# Side-chain swaps in an antibody Fv against a mannitol PTS component

The target is the mannitol-specific IIC component of the PTS system from Bacillota, possibly just one domain of it: MKGKKIEKKISKIVVACDAGMGSSAMGASTLKNKLKQAGVDVEVVNTAIDQIPGDADLVITHESLAQRAKSHAPKAEHISIKNFIGSPVYDELVERLSK

The starting Fv, with its heavy (H:) and light (L:) chains each numbered sequentially: VH: QVQLTESGPGLVAPSQSLSITCTVSGFSLTSASVHWVRQPPGKGLEWLVVIESDGNTFYNSALKSRLSISKDNSKSQVFLKMNSLQTDDTAMYYCARLSSFDYWGQGTTLTVSS VL: DIELTQSPATLSVTPGDSVSLSCRASQSIHISLHWYQQKSHESPRLLIKYASTLASGIPSRFSGSGSGTDFTLSINSVETEDFGMYFCQQSNDYPFTFGGGTKLEIK

Predicted complex (target, then binder):
Amino acid sequence: MKGKKIEKKISKIVVACDAGMGSSAMGASTLKNKLKQAGVDVEVVNTAIDQIPGDADLVITHESLAQRAKSHAPKAEHISIKNFIGSPVYDELVERLSK
Amino acid sequence: QVQLTESGPGLVAPSQSLSITCTVSGFSLTSASVHWVRQPPGKGLEWLVVIESDGNTFYNSALKSRLSISKDNSKSQVFLKMNSLQTDDTAMYYCARLSSFDYWGQGTTLTVSS
Amino acid sequence: DIELTQSPATLSVTPGDSVSLSCRASQSIHISLHWYQQKSHESPRLLIKYASTLASGIPSRFSGSGSGTDFTLSINSVETEDFGMYFCQQSNDYPFTFGGGTKLEIK
Repeated sequence: MKGKKIEKKISKIVVACDAGMGSSAMGASTLKNKLKQAGVDVEVVNTAIDQIPGDADLVITHESLAQRAKSHAPKAEHISIKNFIGSPVYDELVERLSK
Repeated sequence: QVQLTESGPGLVAPSQSLSITCTVSGFSLTSASVHWVRQPPGKGLEWLVVIESDGNTFYNSALKSRLSISKDNSKSQVFLKMNSLQTDDTAMYYCARLSSFDYWGQGTTLTVSS
Repeated sequence: DIELTQSPATLSVTPGDSVSLSCRASQSIHISLHWYQQKSHESPRLLIKYASTLASGIPSRFSGSGSGTDFTLSINSVETEDFGMYFCQQSNDYPFTFGGGTKLEIK
């Protein structure tokens, strides 16, 4: 029997760093604006890793913090990036979530 | 229908510049990124540059500062310029949409030869 | 830059065979891996996006799997129209990079 192709909707995306400020806050704003322009209704927040909410569906972190983020939010999907400014992740998420 | 179409000069001499245009239809340049990719004859594919929906640009650093990308959203056109051409820049040049390259143009051939 | 290594370089098969093509990334790219088919003198055509999502208009005999560093394109029961080149591409990091390709040819 072929399994159903019903995937959970991503409702909350967290952009996280050590302190939840600086370039990660700019990354969160970039993603939020791109999602809004595409008509995608997903919450985007910027937090410190220690403050990642338990209901986060997807977490974006710098690759140097990836293991800490995964330990703190093990149920979420994790994307590791090299730079919050100039990452392809924002356009990719718009592409993935527009359907 | 989404369509991308490249147009360029075909043949250029070494040390000159390439200017090619990607004309798109079926989508807005404010809603999708457009990339340039090249393929030398009989060889693999090389990503060159992107212009994102918001106008941000990111370049393949291997090509240093020889590349320039821009767009005119109202004309549905993306422009690629490459300076200081050499014979190993001979390739098919494609434009493609989104990070998944879900649509490609037919490509335009550039030959760099004396 | 993230290197993508495709294997094998060439697959010789008879129509009706099932095959798997491999793409390995030099570092984790999670699911940001896409597969293309390119026939002689044509533009590439998207087959699979984001590791496992079938692109619009692509036959269901194509499927993709993997995450992280190891990815597979599977073709169940190869048809004569499937012969050609297959490339993988990552979009996790700039610069985007492509694998060297696998040639699928008739035995």

All structures and binding outcomes described here were computed, not measured.

Round 1. H:S99G and H:S100R sent computed binding far below that of the starting Fv, which remained the working design. In CDR-H3, H:S99 had rested against target E92, and H:S100 had hydrogen-bonded to target E95. The variant had no reliable pose. Arginine might seem a natural partner for this acidic helix, but it may have been too long for the site, or glycine may have loosened the loop.

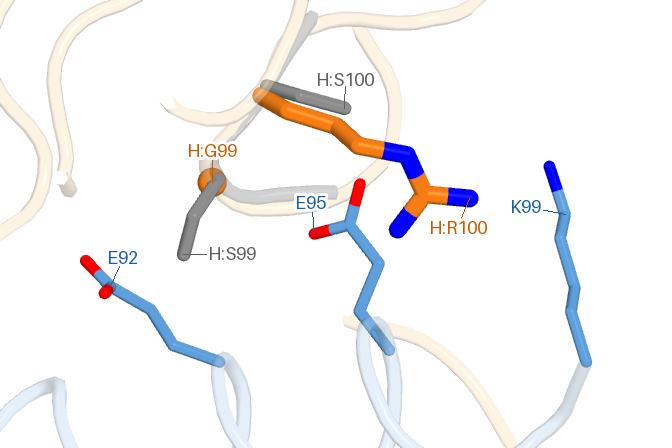
H:S99G and H:S100R, overlaid on the earlier pose near target E92, E95 and K99, with old side chains gray, new ones orange and target residues blue. Throughout, dashed lines are the polar contacts of just the one model drawn; some don't hold up in repeat predictions, and the text doesn't count them.

Round 2. With H:L98S and L:S91D, computed binding fell steeply, and both swaps were dropped. H:L98 had packed against target E95, while L:S91 in CDR-L3 had hydrogen-bonded to target E92. No dependable pose emerged. Serine offers less packing surface than leucine, and aspartate would put a negative charge beside a glutamate, so either could have done harm.

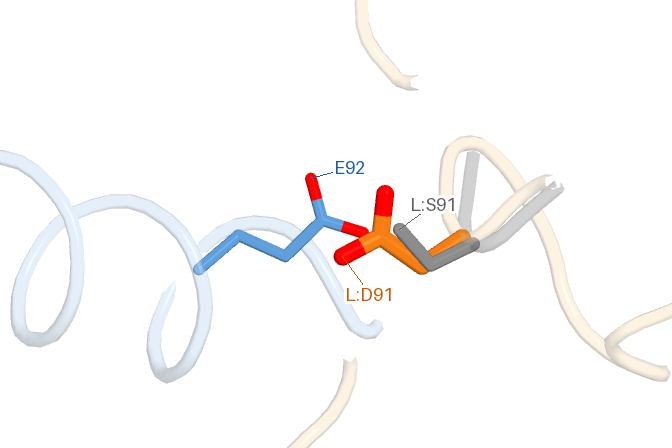
L:S91D, overlaid on the earlier pose beside target E92.

Round 3. Pairing L:S91T with L:D93L lowered computed binding greatly, so the working design stood. L:D93 had formed a salt bridge with target K82, which leucine cannot do. Threonine retained the hydroxyl that L:S91 offered to target E92, but added a methyl branch that may have crowded it. The variant could not be placed with confidence, leaving both explanations open.

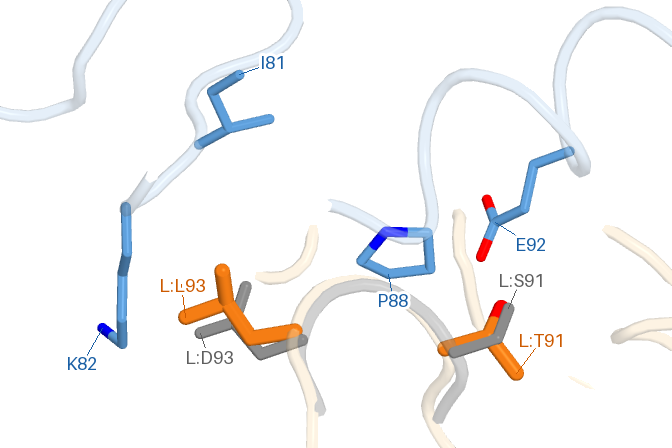
L:D93L and L:S91T on the earlier pose, with target I81, K82, P88 and E92.

Round 4. Computed binding dropped sharply after H:S100E and L:S32A, and neither was kept. The original serines had hydrogen-bonded to the target's glutamates, H:S100 to E95 and L:S32, in CDR-L1, to E92. The new pose was too uncertain to read. Alanine has no hydroxyl to donate, and an incoming glutamate would probably repel target E95.

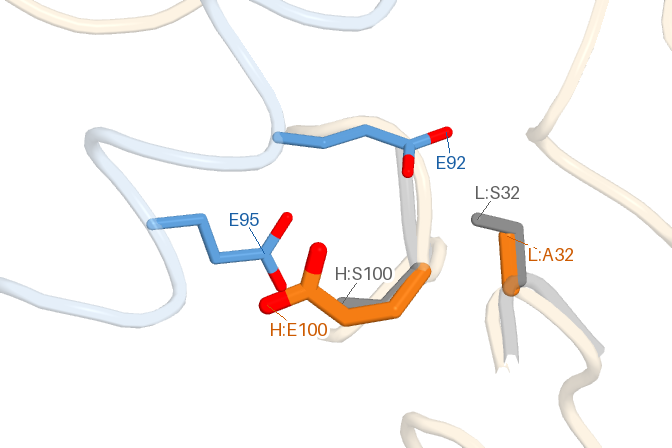
H:S100E and L:S32A on the earlier pose, with target E92 and E95.

Round 5. L:S32Y with L:Y94F took computed binding a long way down, and the pair was discarded. L:S32 had bonded to target E92, and L:Y94 in CDR-L3 had lain against target G86 and P88. No trustworthy pose remained. Phenylalanine preserves the ring at L:94, whereas tyrosine at L:32 holds its hydroxyl much farther out than serine does. That makes L:S32Y the likelier suspect, though it was not tested alone.

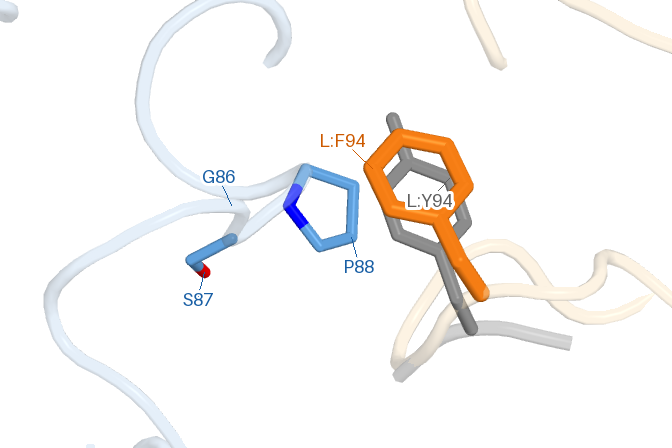
L:Y94F beside target G86, S87 and P88.

Round 6. The CDR-L1 swaps L:H30Y and L:S32G produced a large fall in computed binding and were set aside. L:H30 had packed on I79 in a target strand, and L:S32 had bonded to target E92. The variant's placement was unreliable. Alanine, tyrosine and glycine at L:32 had now all accompanied losses, suggesting a need for a short hydrogen-bond donor.

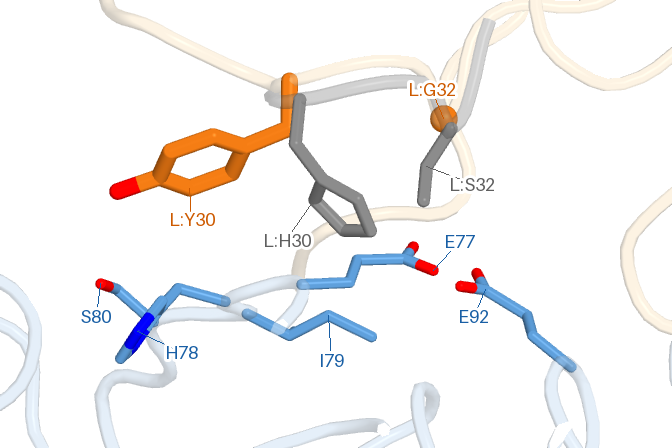
L:H30Y and L:S32G near target E77, H78, I79, S80 and E92.

Round 7. When L:Y94A and L:F96W were made together, computed binding went down heavily, and the working design was unchanged. Both original CDR-L3 rings had packed on target P88, with L:Y94 also covering target G86. No convincing pose was found. Aromatic faces suit a proline ring, so alanine may have left a gap, while tryptophan may have overfilled the neighboring space.

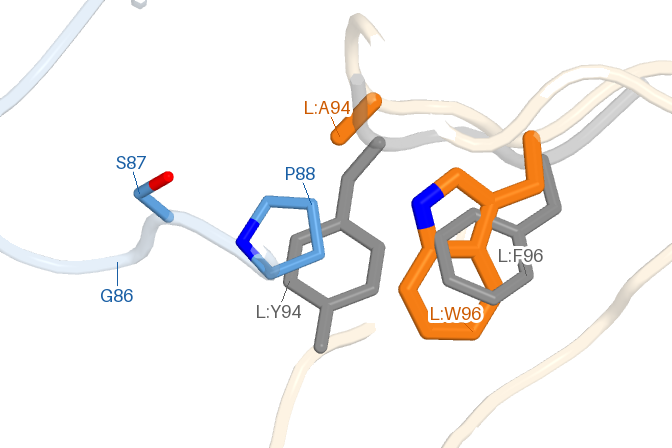
L:Y94A and L:F96W on the earlier pose, with target G86, S87 and P88.

Round 8. H:L98I and L:Q27E raised computed binding, and both entered the working design. Isoleucine packed on target E95 as leucine had. In CDR-L1, L:Q27 had only grazed target E63 and K82, whereas L:E27 formed a salt bridge with K82, despite lying near the like charge of E63. H:S99 and H:S100 gained hydrogen bonds to target E95, while H:D54 lost its salt bridge to target K34 and H:E52 its packing on target D91. The benefit could have come from the new charge pair, the better-bonded CDR-H3, or both.

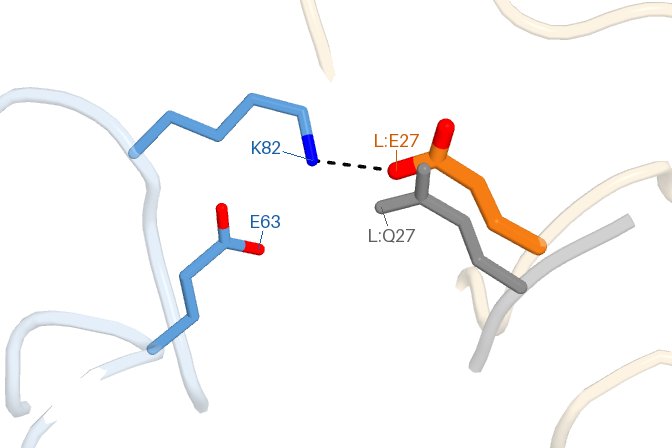
L:Q27E with target E63 and K82.

Round 9. Under H:S33E and L:I31Q, computed binding sank far below the working design, and both were rejected. H:S33 in CDR-H1 had brushed target D91, and L:I31 in CDR-L1 had packed on target R96. The Fv now adopted a different pose, with H:E33 lying against target D18 and salt-bridging target R68, and L:Q31 making no lasting contact. Repulsion from target D91 may have disfavored the original pose.

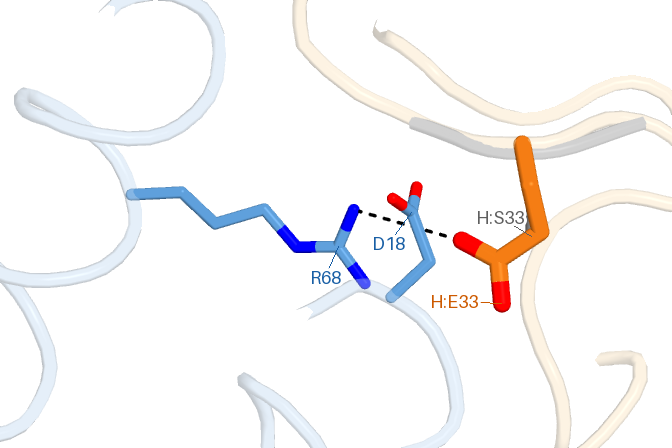
H:S33E with target D18 and R68, the old binder overlaid on the new pose.

Round 10. L:S32R and L:S91K brought computed binding down by a wide margin and were not retained. L:K91 made a salt bridge with target E92, where the serine had by then only skimmed target P88. L:R32 gave up the serine's hydrogen bond to E92 for one to the backbone of target S80. The pose shifted: the heavy chain picked up contacts with target Q37 and D91, but CDR-H3 lost packing and backbone bonds at target E95. The long side chains seem to have displaced the Fv, at a cost the salt bridge could not repay.

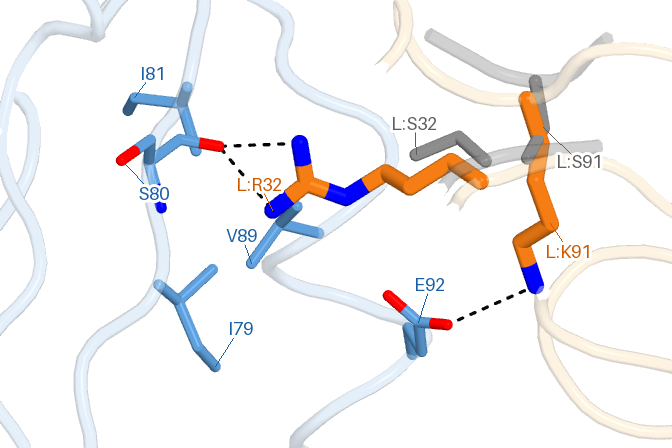
L:S32R and L:S91K with target I79, S80, I81, V89 and E92, the old binder overlaid on the new pose.

Round 11. A deep drop in computed binding followed H:S100I and L:I31K, so neither went forward. H:S100 had held target E95 through both backbone and side chain, and L:I31 had packed on target R96. The variant yielded no credible pose. Isoleucine lacks the hydroxyl that suits a carboxylate, and lysine would bring a positive charge close to an arginine.

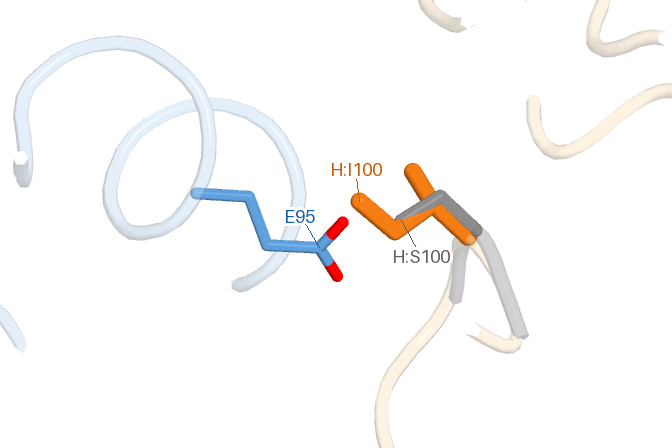
H:S100I on the earlier pose, beside target E95.

Round 12. Computed binding went up with the reversion H:I98L and the swap L:N92L, giving a new working design. H:98 still packed on target E95. In CDR-L3, L:N92 had just reached target P88, while leucine also lightly touched target I79, S80 and E92, perhaps suiting this partly nonpolar patch. The salt bridge from H:D54 to target K34 and the bond from L:S91 to target E92 returned, although some CDR-H3 bonds to E95 and the packing of L:I31 on target R96 disappeared. These mixed changes do not clearly explain the gain.

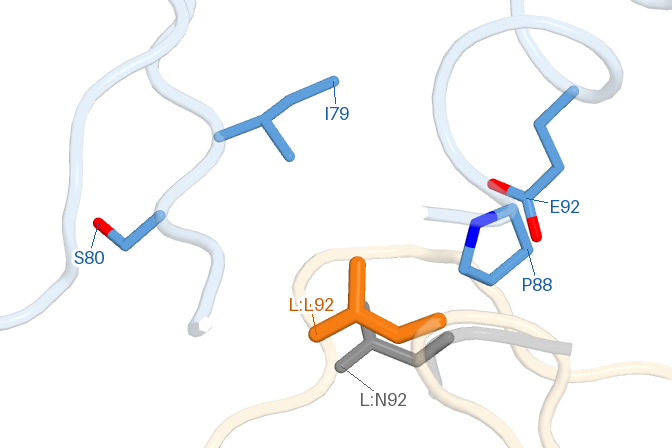
L:N92L among target I79, S80, P88 and E92.

Round 13. H:S99V and H:F101L pushed computed binding up, and both were adopted. H:S99 had packed on target E92; valine packed on both D91 and E92, and its backbone hydrogen-bonded to target E95. H:S100 regained its own backbone bond to E95, while L:S91 lost its bond to E92. Neither residue at H:101 made steady contact with the target. Valine may have filled the space along the helix better, but leucine could also have helped by reshaping CDR-H3.

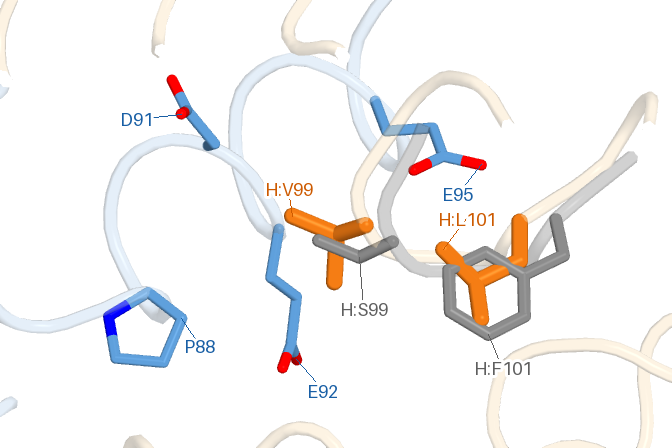
H:S99V and H:F101L with target P88, D91, E92 and E95.

Round 14. H:V99P combined with L:L92R cut computed binding severely, leaving the working design as it was. Proline still packed on target E92, but lost valine's contact with D91 and its backbone bond to E95, a bond proline has no amide hydrogen to donate. Where L:L92 had made only light contacts, arginine salt-bridged target E63, hydrogen-bonded to S80 and packed on K82. The pose shifted, breaking the backbone bond from H:S100 to target E95 and the bond from L:H30 to target E77. As in round 10, a new salt bridge apparently could not offset a weakened hold on E95.

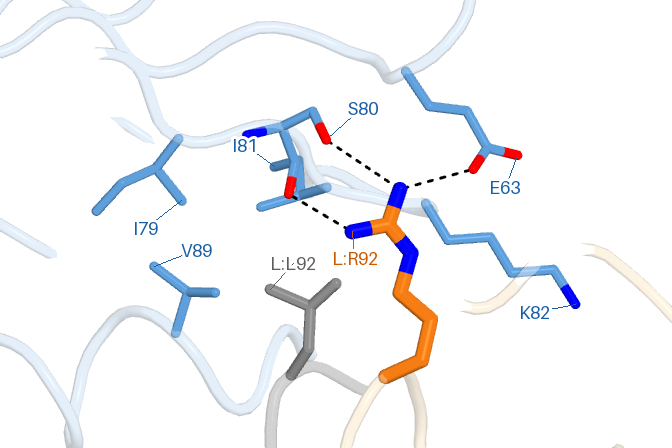
L:L92R with target E63, I79, S80, I81, K82 and V89.

Round 15. After L:E27Q and L:L92F, computed binding was essentially level, and the working design kept L:E27 and L:L92. Glutamine traded the salt bridge with target K82 for a hydrogen bond and removed the like charge near target E63. Phenylalanine packed on target I81, where leucine had only brushed nearby residues. Both positions may be tolerant, or the effects may have canceled.

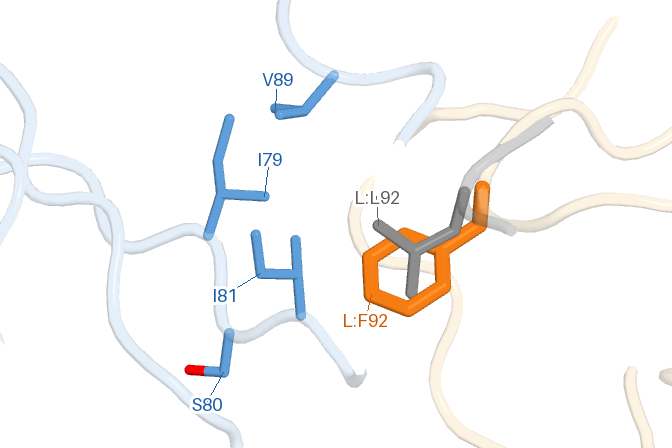
L:L92F with target I79, S80, I81 and V89.

Round 16. With L:I31P and L:D93M in place, computed binding went far down, and the swaps were abandoned. Methionine packed on target K82 as aspartate had, the aspartate's salt bridge being already absent. L:I31 had grazed target E77, E92 and R96, and proline grazed only E92. Next door, L:H30 lost its bond to target E77 and its packing on E77 and I79. Proline may have bent CDR-L1 away from that strand, although removing a negative charge near K82 could also have mattered.

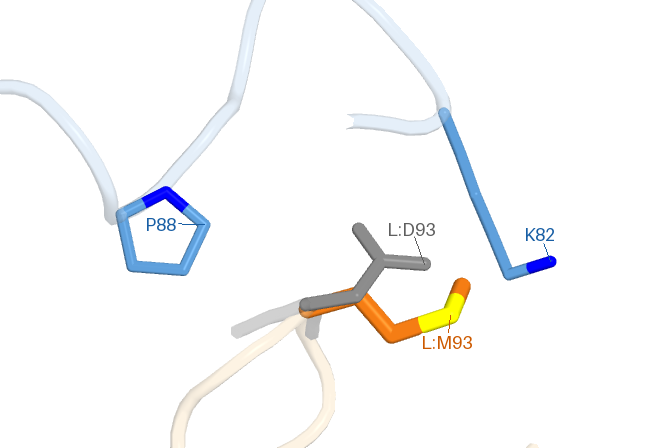
L:D93M with target K82 and P88.

Round 17. L:H30R and L:S91G lowered computed binding, though less drastically than the other losing pairs, and were not carried forward. L:H30 had hydrogen-bonded to target E77 and the backbone of target H78. Arginine gave up those bonds, kept the packing on target I79 and salt-bridged target E92. Glycine lost the faint contact of L:S91 with E92. H:F58 and H:V99 gained packing on target I85 and P88, respectively, but H:S100 lost its backbone bond to target E95, and L:Y50 in CDR-L2 stopped packing on target E95 and R96. The gains apparently fell short of the losses along the strand and helix.

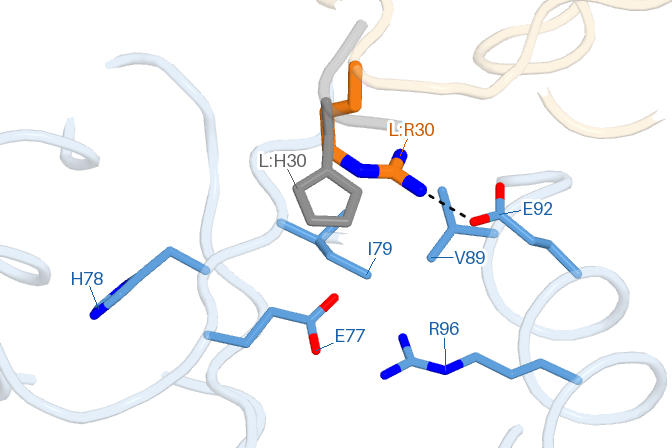
L:H30R with target E77, H78, I79, V89, E92 and R96.

The best design overall came from round 13 and carried H:S99V, H:F101L, L:Q27E and L:N92L. Its computed binding was far above that of the start, and its interface was predicted with confidence.

Its sequence was: VH: QVQLTESGPGLVAPSQSLSITCTVSGFSLTSASVHWVRQPPGKGLEWLVVIESDGNTFYNSALKSRLSISKDNSKSQVFLKMNSLQTDDTAMYYCARLVSLDYWGQGTTLTVSS VL: DIELTQSPATLSVTPGDSVSLSCRASESIHISLHWYQQKSHESPRLLIKYASTLASGIPSRFSGSGSGTDFTLSINSVETEDFGMYFCQQSLDYPFTFGGGTKLEIK

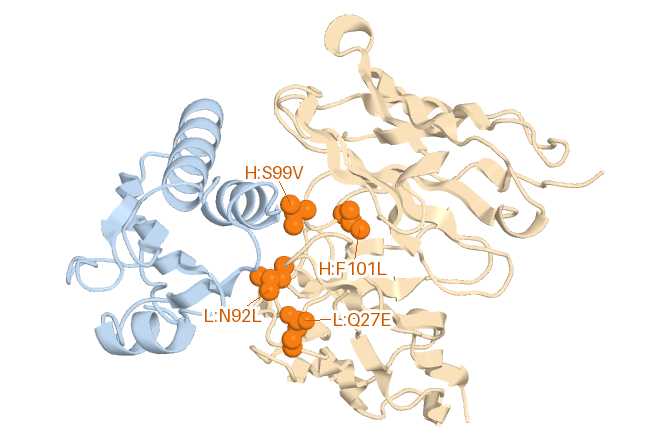
The final complex, with the target pale blue, the binder pale orange and side chains that differ from the start as orange spheres.

Because swaps always came in pairs, preferences at single positions remain inferences. The predictions favored a binder that met the target's acidic helix, at D91, E92 and E95, with compact, neutral residues. That meant serines at H:100 and L:32 for hydrogen bonding, leucine or isoleucine at H:98, and valine at H:99, with backbone amides free to bond to E95. L:Y50 added packing and a hydrogen bond there, and every variant that replaced L:S91 fared worse.

Around the helix, the predictions favored aromatic rings at H:F58, L:Y94 and L:F96 over target G86 and P88, histidine at L:30 against the target strand from E77 to I79, and a nonpolar residue at L:92. Target K34 paired with H:E52. Target K82 was met by L:D93 and by glutamate, or possibly glutamine, at L:27.

The predictions disfavored acidic residues aimed at the helix, glycine or proline in the contact loops, and long basic side chains at close quarters. Where those basic residues did form salt bridges, the Fv lost part of its hold on target E95 and computed binding went down.